Student: The target is an IraD/Gp25-like domain-containing protein from Acinetobacter: MMSCSTGQLLQDEIDSIQQSLTDILSTPLNLRIMRRNYGSRLADLIDQPVNDALIVQLYSAIYTPILRWENRISIEKIAVSNISSGGLMIDLEAVHLLSGQSLNLNIPLKMGAIA

The starting design is a 94-residue minibinder: GRRYVAFIFPLEGGRVAIVILPERPVEIDRRVVAREVARYSRALLAPRPERGMEALLRAVRRATRVDRAALELRDRDGDLRYTRYLPEGFLRRQ

A model of the two together, with the target as the first chain:
Amino acid sequence: MMSCSTGQLLQDEIDSIQQSLTDILSTPLNLRIMRRNYGSRLADLIDQPVNDALIVQLYSAIYTPILRWENRISIEKIAVSNISSGGLMIDLEAVHLLSGQSLNLNIPLKMGAIA
Amino acid sequence: GRRYVAFIFPLEGGRVAIVILPERPVEIDRRVVAREVARYSRALLAPRPERGMEALLRAVRRATRVDRAALELRDRDGDLRYTRYLPEGFLRRQ
């Protein structure tokens, strides 16, 4: 079994992007004193009762922090599922800007339940 | 809860349109939404895009056979400038 060095570097970058998106979306805003704008409102939003208004707010709350903090990709589509106080699943269709490659990223977010 | 999907469309001048639709059993084809966004793109870039946004929402709702839709227009920096919902008021505020 042989792997191409270039193929491994692209996969490493994709893995890095996946990690970055997970960190951005799972980090509450203002948690990091040195980076007060870093993160997202997602944890706060998913603690509320799920309704159509909340779901629409979730898409805005996903898009803005990714645009702000993860600039290696351009998002084309966002889908959210399995919404509960314990987390959600985010499916992104994006383009890796440097390579032009289409990416399909599945981002499971686990938020600690505040019982 | 209903599930939704958001499609993102860059426009000229760095403006971005985000179309938010309920999921359907048969996946909505992005190209159907893109065609309607392209048709209304000049109106979305106007100084007063609100009528064009409502027209786009009605066209997308018909083309995708959904009962509701939302549209956001954002500036190049990602700042939200305009939001419209169809039917109006499905997002109730105090």

How does it sit on the target?

Tutor: Every structure and outcome here is a model's prediction, plausible but never measured. The binder's first strand pairs with a target strand, through backbone hydrogen bonds from binder A6 to target I78 and binder I8 to target E76. Binder Y4, I18, I20, R74, F90 and L91 cover the neighboring helical face, from target D52 to T64. Binder E27 and R68 form salt bridges with target K77 and D52, respectively.

Student: If we introduce F7W in that first strand, should we expect the binder to improve?

Tutor: No, expect a decline. Both rings rest against target K77, so the contacts don't explain the loss. Tryptophan may simply add bulk without finding another partner.

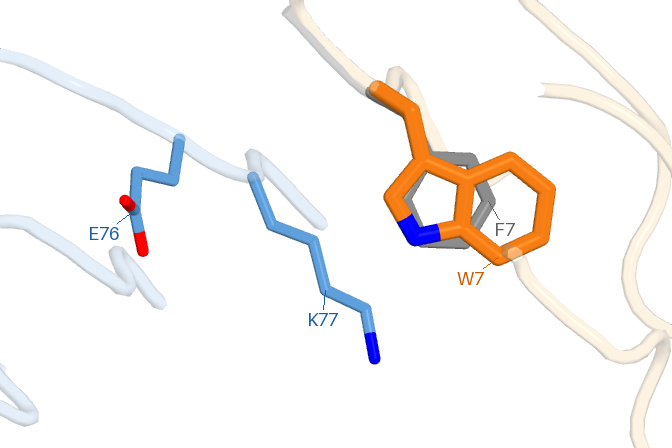
F7W beside target E76 and K77, with the old side chain gray, the new one orange and target residues blue. Each close-up shows one of several predicted models, with close polar atoms joined by dashes; the discussion ignores those that don't recur across predictions.

Student: Is I20V/R74Y a stronger binder than the parent sequence?

Tutor: No, it is predicted to be equivalent. In the second strand, V20 keeps target Y59 but loses V56. In the third, Y74 retains arginine's hydrogen bond to target S60 and contact with Y63, but not its bond to T64. Binder G78's backbone bonds to T64 instead, and binder V16 meets Y63, so gains and losses may cancel.

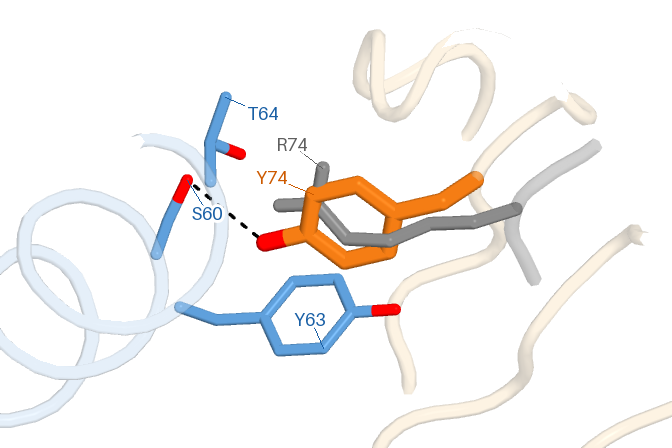
R74Y with target S60, Y63 and T64.

Student: Should F7T be considered a downgrade?

Tutor: Yes, a predicted downgrade. Threonine only grazes target E76 and K77, while binder I8 loses contact with K77 and binder R30 stops packing against E76. With both a larger and a smaller residue faring worse, phenylalanine seems well sized for this spot.

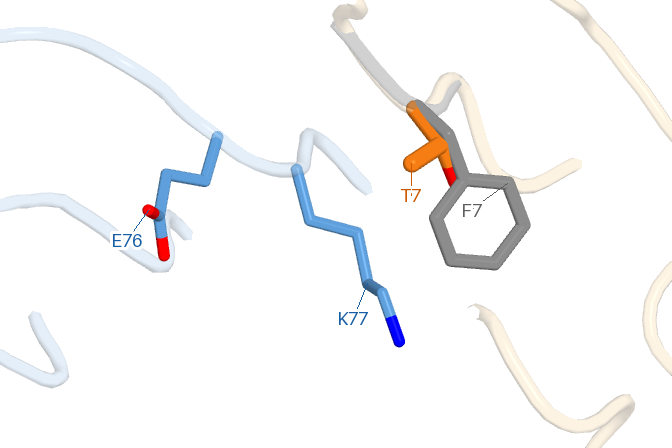
F7T with target E76 and K77.

Student: Is V16T, in the second strand, likely to gain or lose affinity?

Tutor: Likely neither. Valine and the similarly shaped threonine both just brush target Y63, so the added hydroxyl probably has little to disturb.

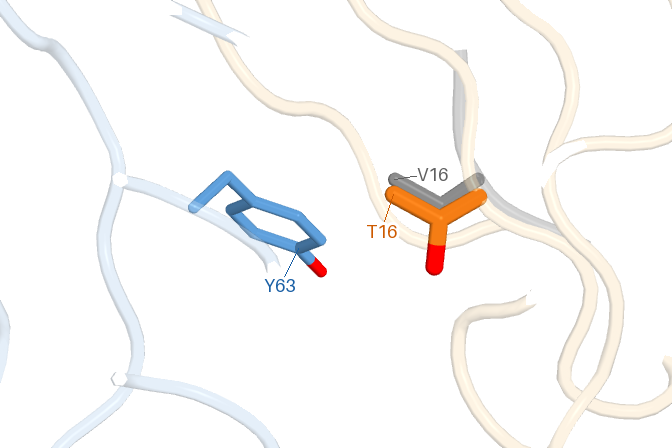
V16T beside target Y63.

Student: What is I8H/R74Y likely to do to binding?

Tutor: Likely diminish it greatly. Binder I8 nestles among target Y63, I75, E76, K77 and I78. Histidine keeps the backbone bond but loses K77, and binder R30 lets go of E76. Y74 again bonds to target S60, with binder G78 taking over T64. Since R74Y was tolerated alongside I20V, suspicion falls on placing a polar ring in a largely hydrophobic site.

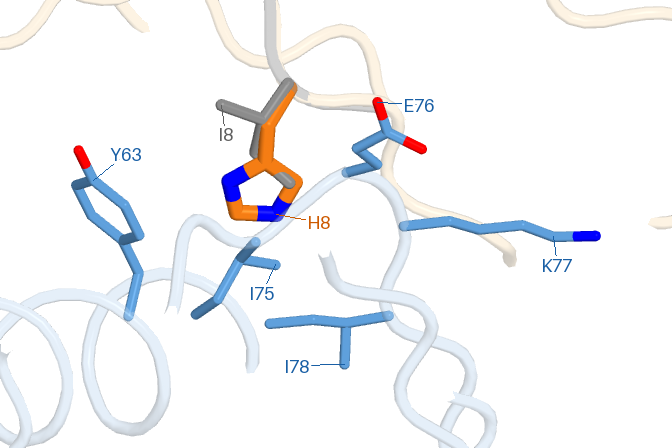
I8H among target Y63, I75, E76, K77 and I78.

Student: Would V5L/I8Y bind better or worse than the parent sequence?

Tutor: Far worse, by prediction. In the first strand, L5 adds target A79 to valine's contact with K77. Y8 gains a hydrogen bond to the backbone of target Y59 but loses K77, and binder L91 comes off target V56. A ring may be too bulky at position 8, though neither mutation is isolated.

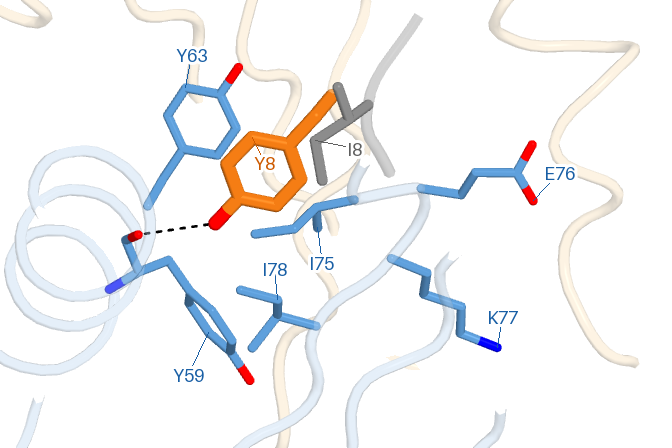
I8Y with target Y59, Y63, I75, E76, K77 and I78.

Student: Should we expect an improvement from E27K/R30L?

Tutor: No, expect a steep decline. The loop's salt bridge from binder E27 to target K77 gives way to two neighboring positive charges. In the binder's first helix, leucine loses arginine's packing on target E76 and its hydrogen bond to that backbone. Either could be costly.

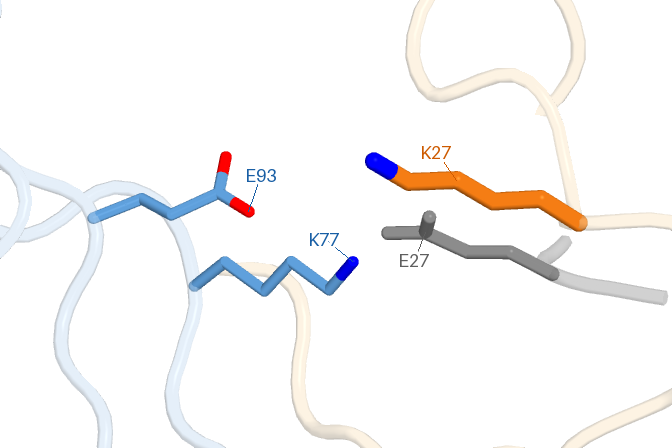
E27K near target K77 and E93.

Student: Is E27Q stronger than the parent sequence?

Tutor: No, it comes out equivalent in the model. Glutamine gives up the salt bridge and only skims target K77, but it also removes a like-charge encounter with target E93, which may compensate. The previous decline therefore probably involves lysine's charge, the loss of binder R30, or both.

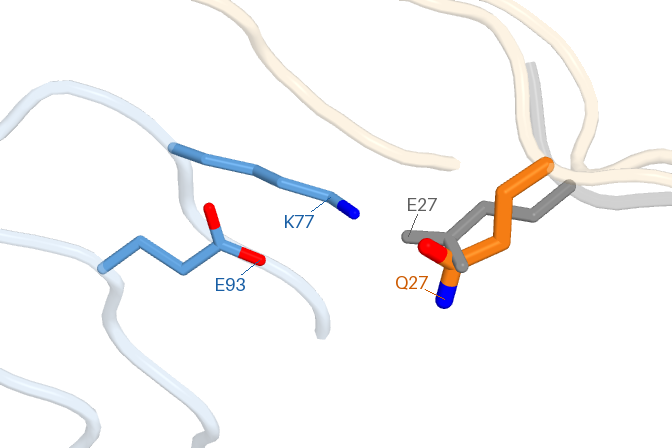
E27Q near target K77 and E93.

Student: Does I8A/L91A count as a downgrade?

Tutor: Yes, the model makes it a downgrade. A8 keeps its backbone bond but packs only against target Y63. Near the binder's C-terminus, loop residue A91 keeps target V56 and loses A53. Both mutations shrink hydrophobic contacts, and their shares can't be separated.

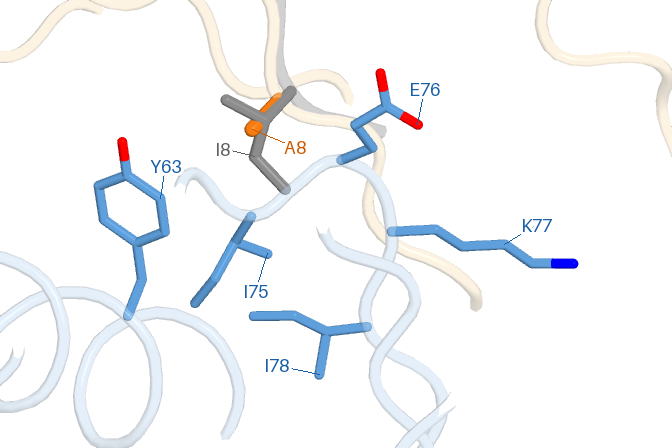
I8A with target Y63, I75, E76, K77 and I78.

Student: Is A6L likely to gain or lose affinity?

Tutor: Likely to lose a great deal. Leucine keeps alanine's contact with target Y59 and backbone bond to I78, and adds packing on I78, while binder I8 loses target K77. I infer that there is little room where the strands pair, so extra bulk strains the fit.

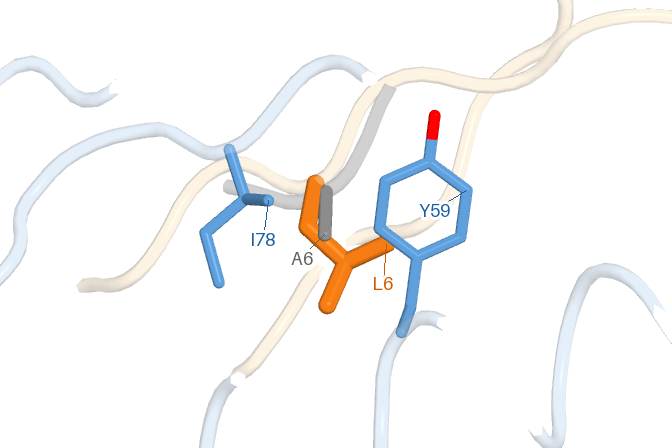
A6L with target Y59 and I78.

Student: What is I8A/L91R likely to do to binding?

Tutor: Likely diminish it sharply. A8 now retains only its backbone bond, and R91 has no lasting hold on the target, although binder V16 reaches target Y63. This fares worse than I8A/L91A, suggesting that a long, charged side chain suits the nonpolar patch at target A53 and V56 less than alanine does.

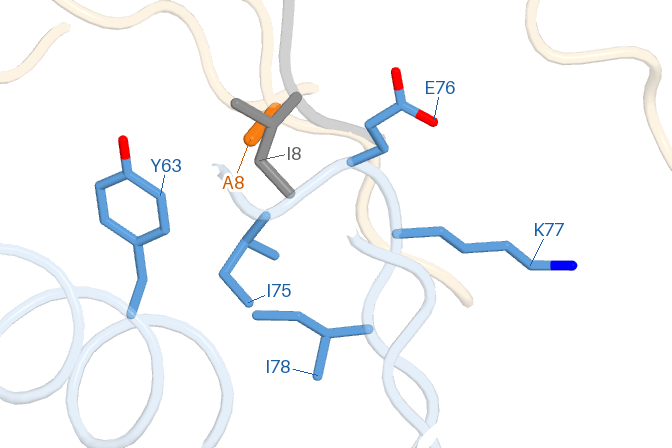
I8A among target Y63, I75, E76, K77 and I78.

Student: Would R2I/I8V bind better or worse?

Tutor: Neither; predicted binding is about the same. Binder R2, in a loop, only skims target D52 and I55, and isoleucine makes no stable contact. V8 loses target K77 and I78 but holds Y63, I75 and E76. A branched aliphatic side chain seems sufficient here, even a shorter one.

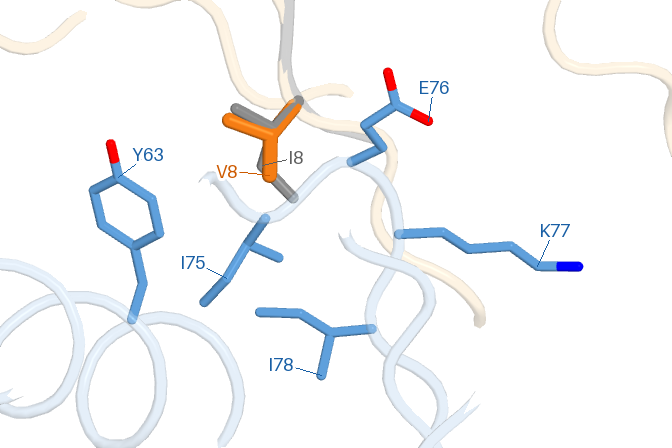
I8V with target Y63, I75, E76, K77 and I78.

Student: If we introduce P10R/D79R, should the binder improve?

Tutor: Yes, improvement is expected, and this becomes the parent sequence. Binder P10, in the first strand, has no regular partner, whereas R10 hydrogen-bonds to target S74. Replacing proline may also suit the strand. Binder loop position 79 makes no sustained contact as either residue. The new bond is a plausible cause, but the mutations come together.

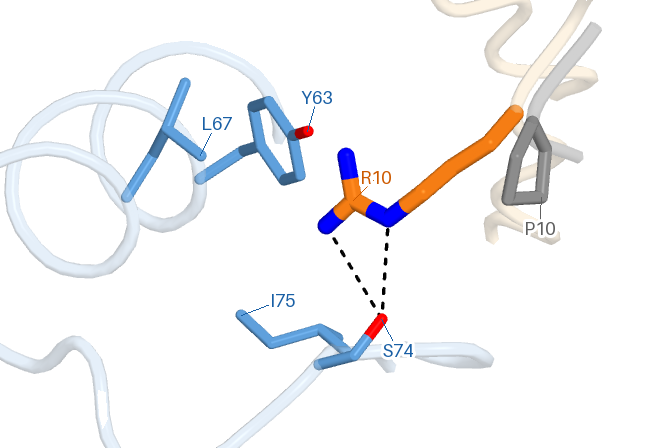
P10R near target Y63, L67, S74 and I75.

Student: Is R74A stronger than this new parent sequence?

Tutor: Yes, it is predicted to be stronger, and it carries forward. Alanine drops the hydrogen bonds to target S60 and T64 and hardly reaches Y63, which binder I8 also loses. However, binder V16 now meets target L67, binder E72 bonds to target Y63, and binder G78's backbone bonds to target T64. Removing a large side chain may let its neighbors settle against the helix, room that tyrosine would not offer.

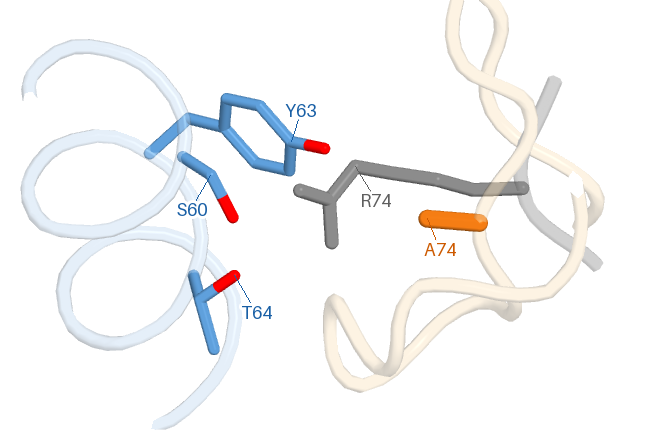
R74A with target S60, Y63 and T64.

Student: Should I18A/L71V be considered a downgrade?

Tutor: No, a predicted upgrade, and it becomes the parent sequence. A18, in the second strand, still touches target Y63, while third-strand position 71 stays off the target. Binder I8 regains Y63 but loses K77. Binder E72 adds a bond to target S60, and binder D77's backbone bonds to target R68, as the G78 bond disappears. Less bulk near Y63 may again help, though L71V could contribute from within the fold.

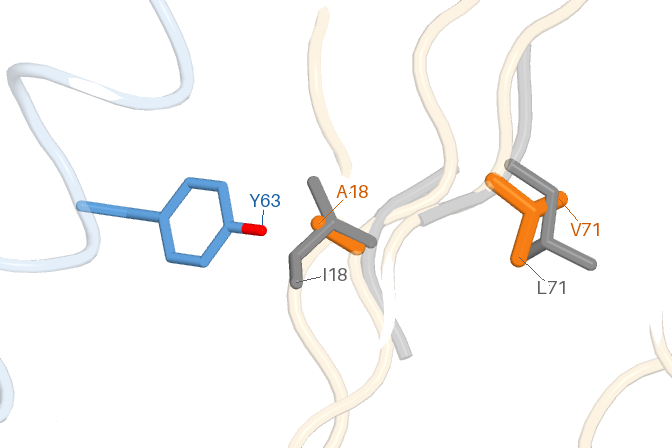
I18A/L71V, with target Y63 drawn.

Student: Is R30K/E72L likely to gain or lose affinity?

Tutor: Likely to lose heavily, so the parent sequence stays. K30 keeps the bond to target E76's backbone and trades packing for a salt bridge. L72, in the third strand, lies against target S60 and Y63 but cannot hydrogen-bond to their hydroxyls as glutamate does. Binder V16 and A74 gain contacts with Y63, without rescuing it. The lost bonds are a plausible cause, though R30K may share the blame.

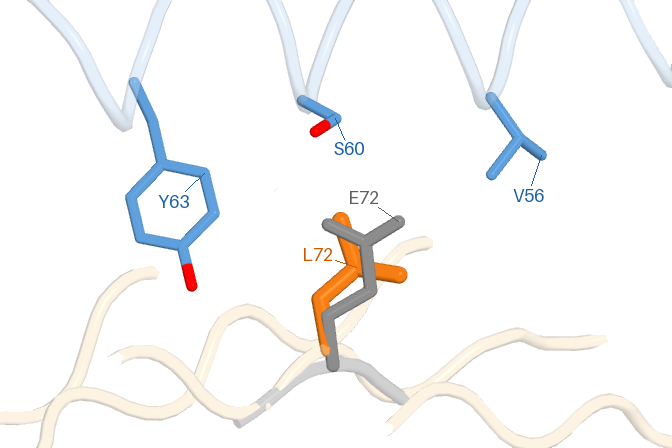
E72L with target V56, S60 and Y63.

Student: Which design is best overall?

Tutor: The one carrying P10R/I18A/L71V/R74A/D79R, which has a confidently modelled interface and is predicted to bind far better than the start: GRRYVAFIFRLEGGRVAAVILPERPVEIDRRVVAREVARYSRALLAPRPERGMEALLRAVRRATRVDRAAVELADRDGRLRYTRYLPEGFLRRQ

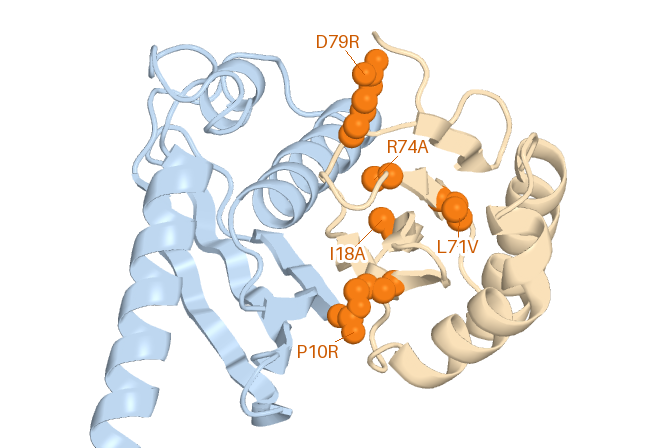
The final complex, with the target pale blue, the binder pale orange and side chains that differ from the start as orange spheres.

Student: So what does this target want from a binder?

Tutor: The predictions favor a strand paired with target E76 and I78, carrying a small alanine at binder position 6, phenylalanine at 7 against target K77, and isoleucine or valine at 8. Around target Y63, they favor small side chains at binder 18 and 74, with glutamate at 72 bonding to target S60 and Y63. Arginine at binder 10 and 30 reaches target S74 and E76, and leucine at 91 covers target A53 and V56, although the evidence for these, and for 18 and 72, comes from paired mutations. Binder Y4 and R68 hold target D52 but are never varied.

The predictions argue against bulk at binder 6, rings or alanine at 8, and probably positive charge at 27 or 91. Extra contacts alone are no guide: here, trimming a side chain can help more than enlarging one.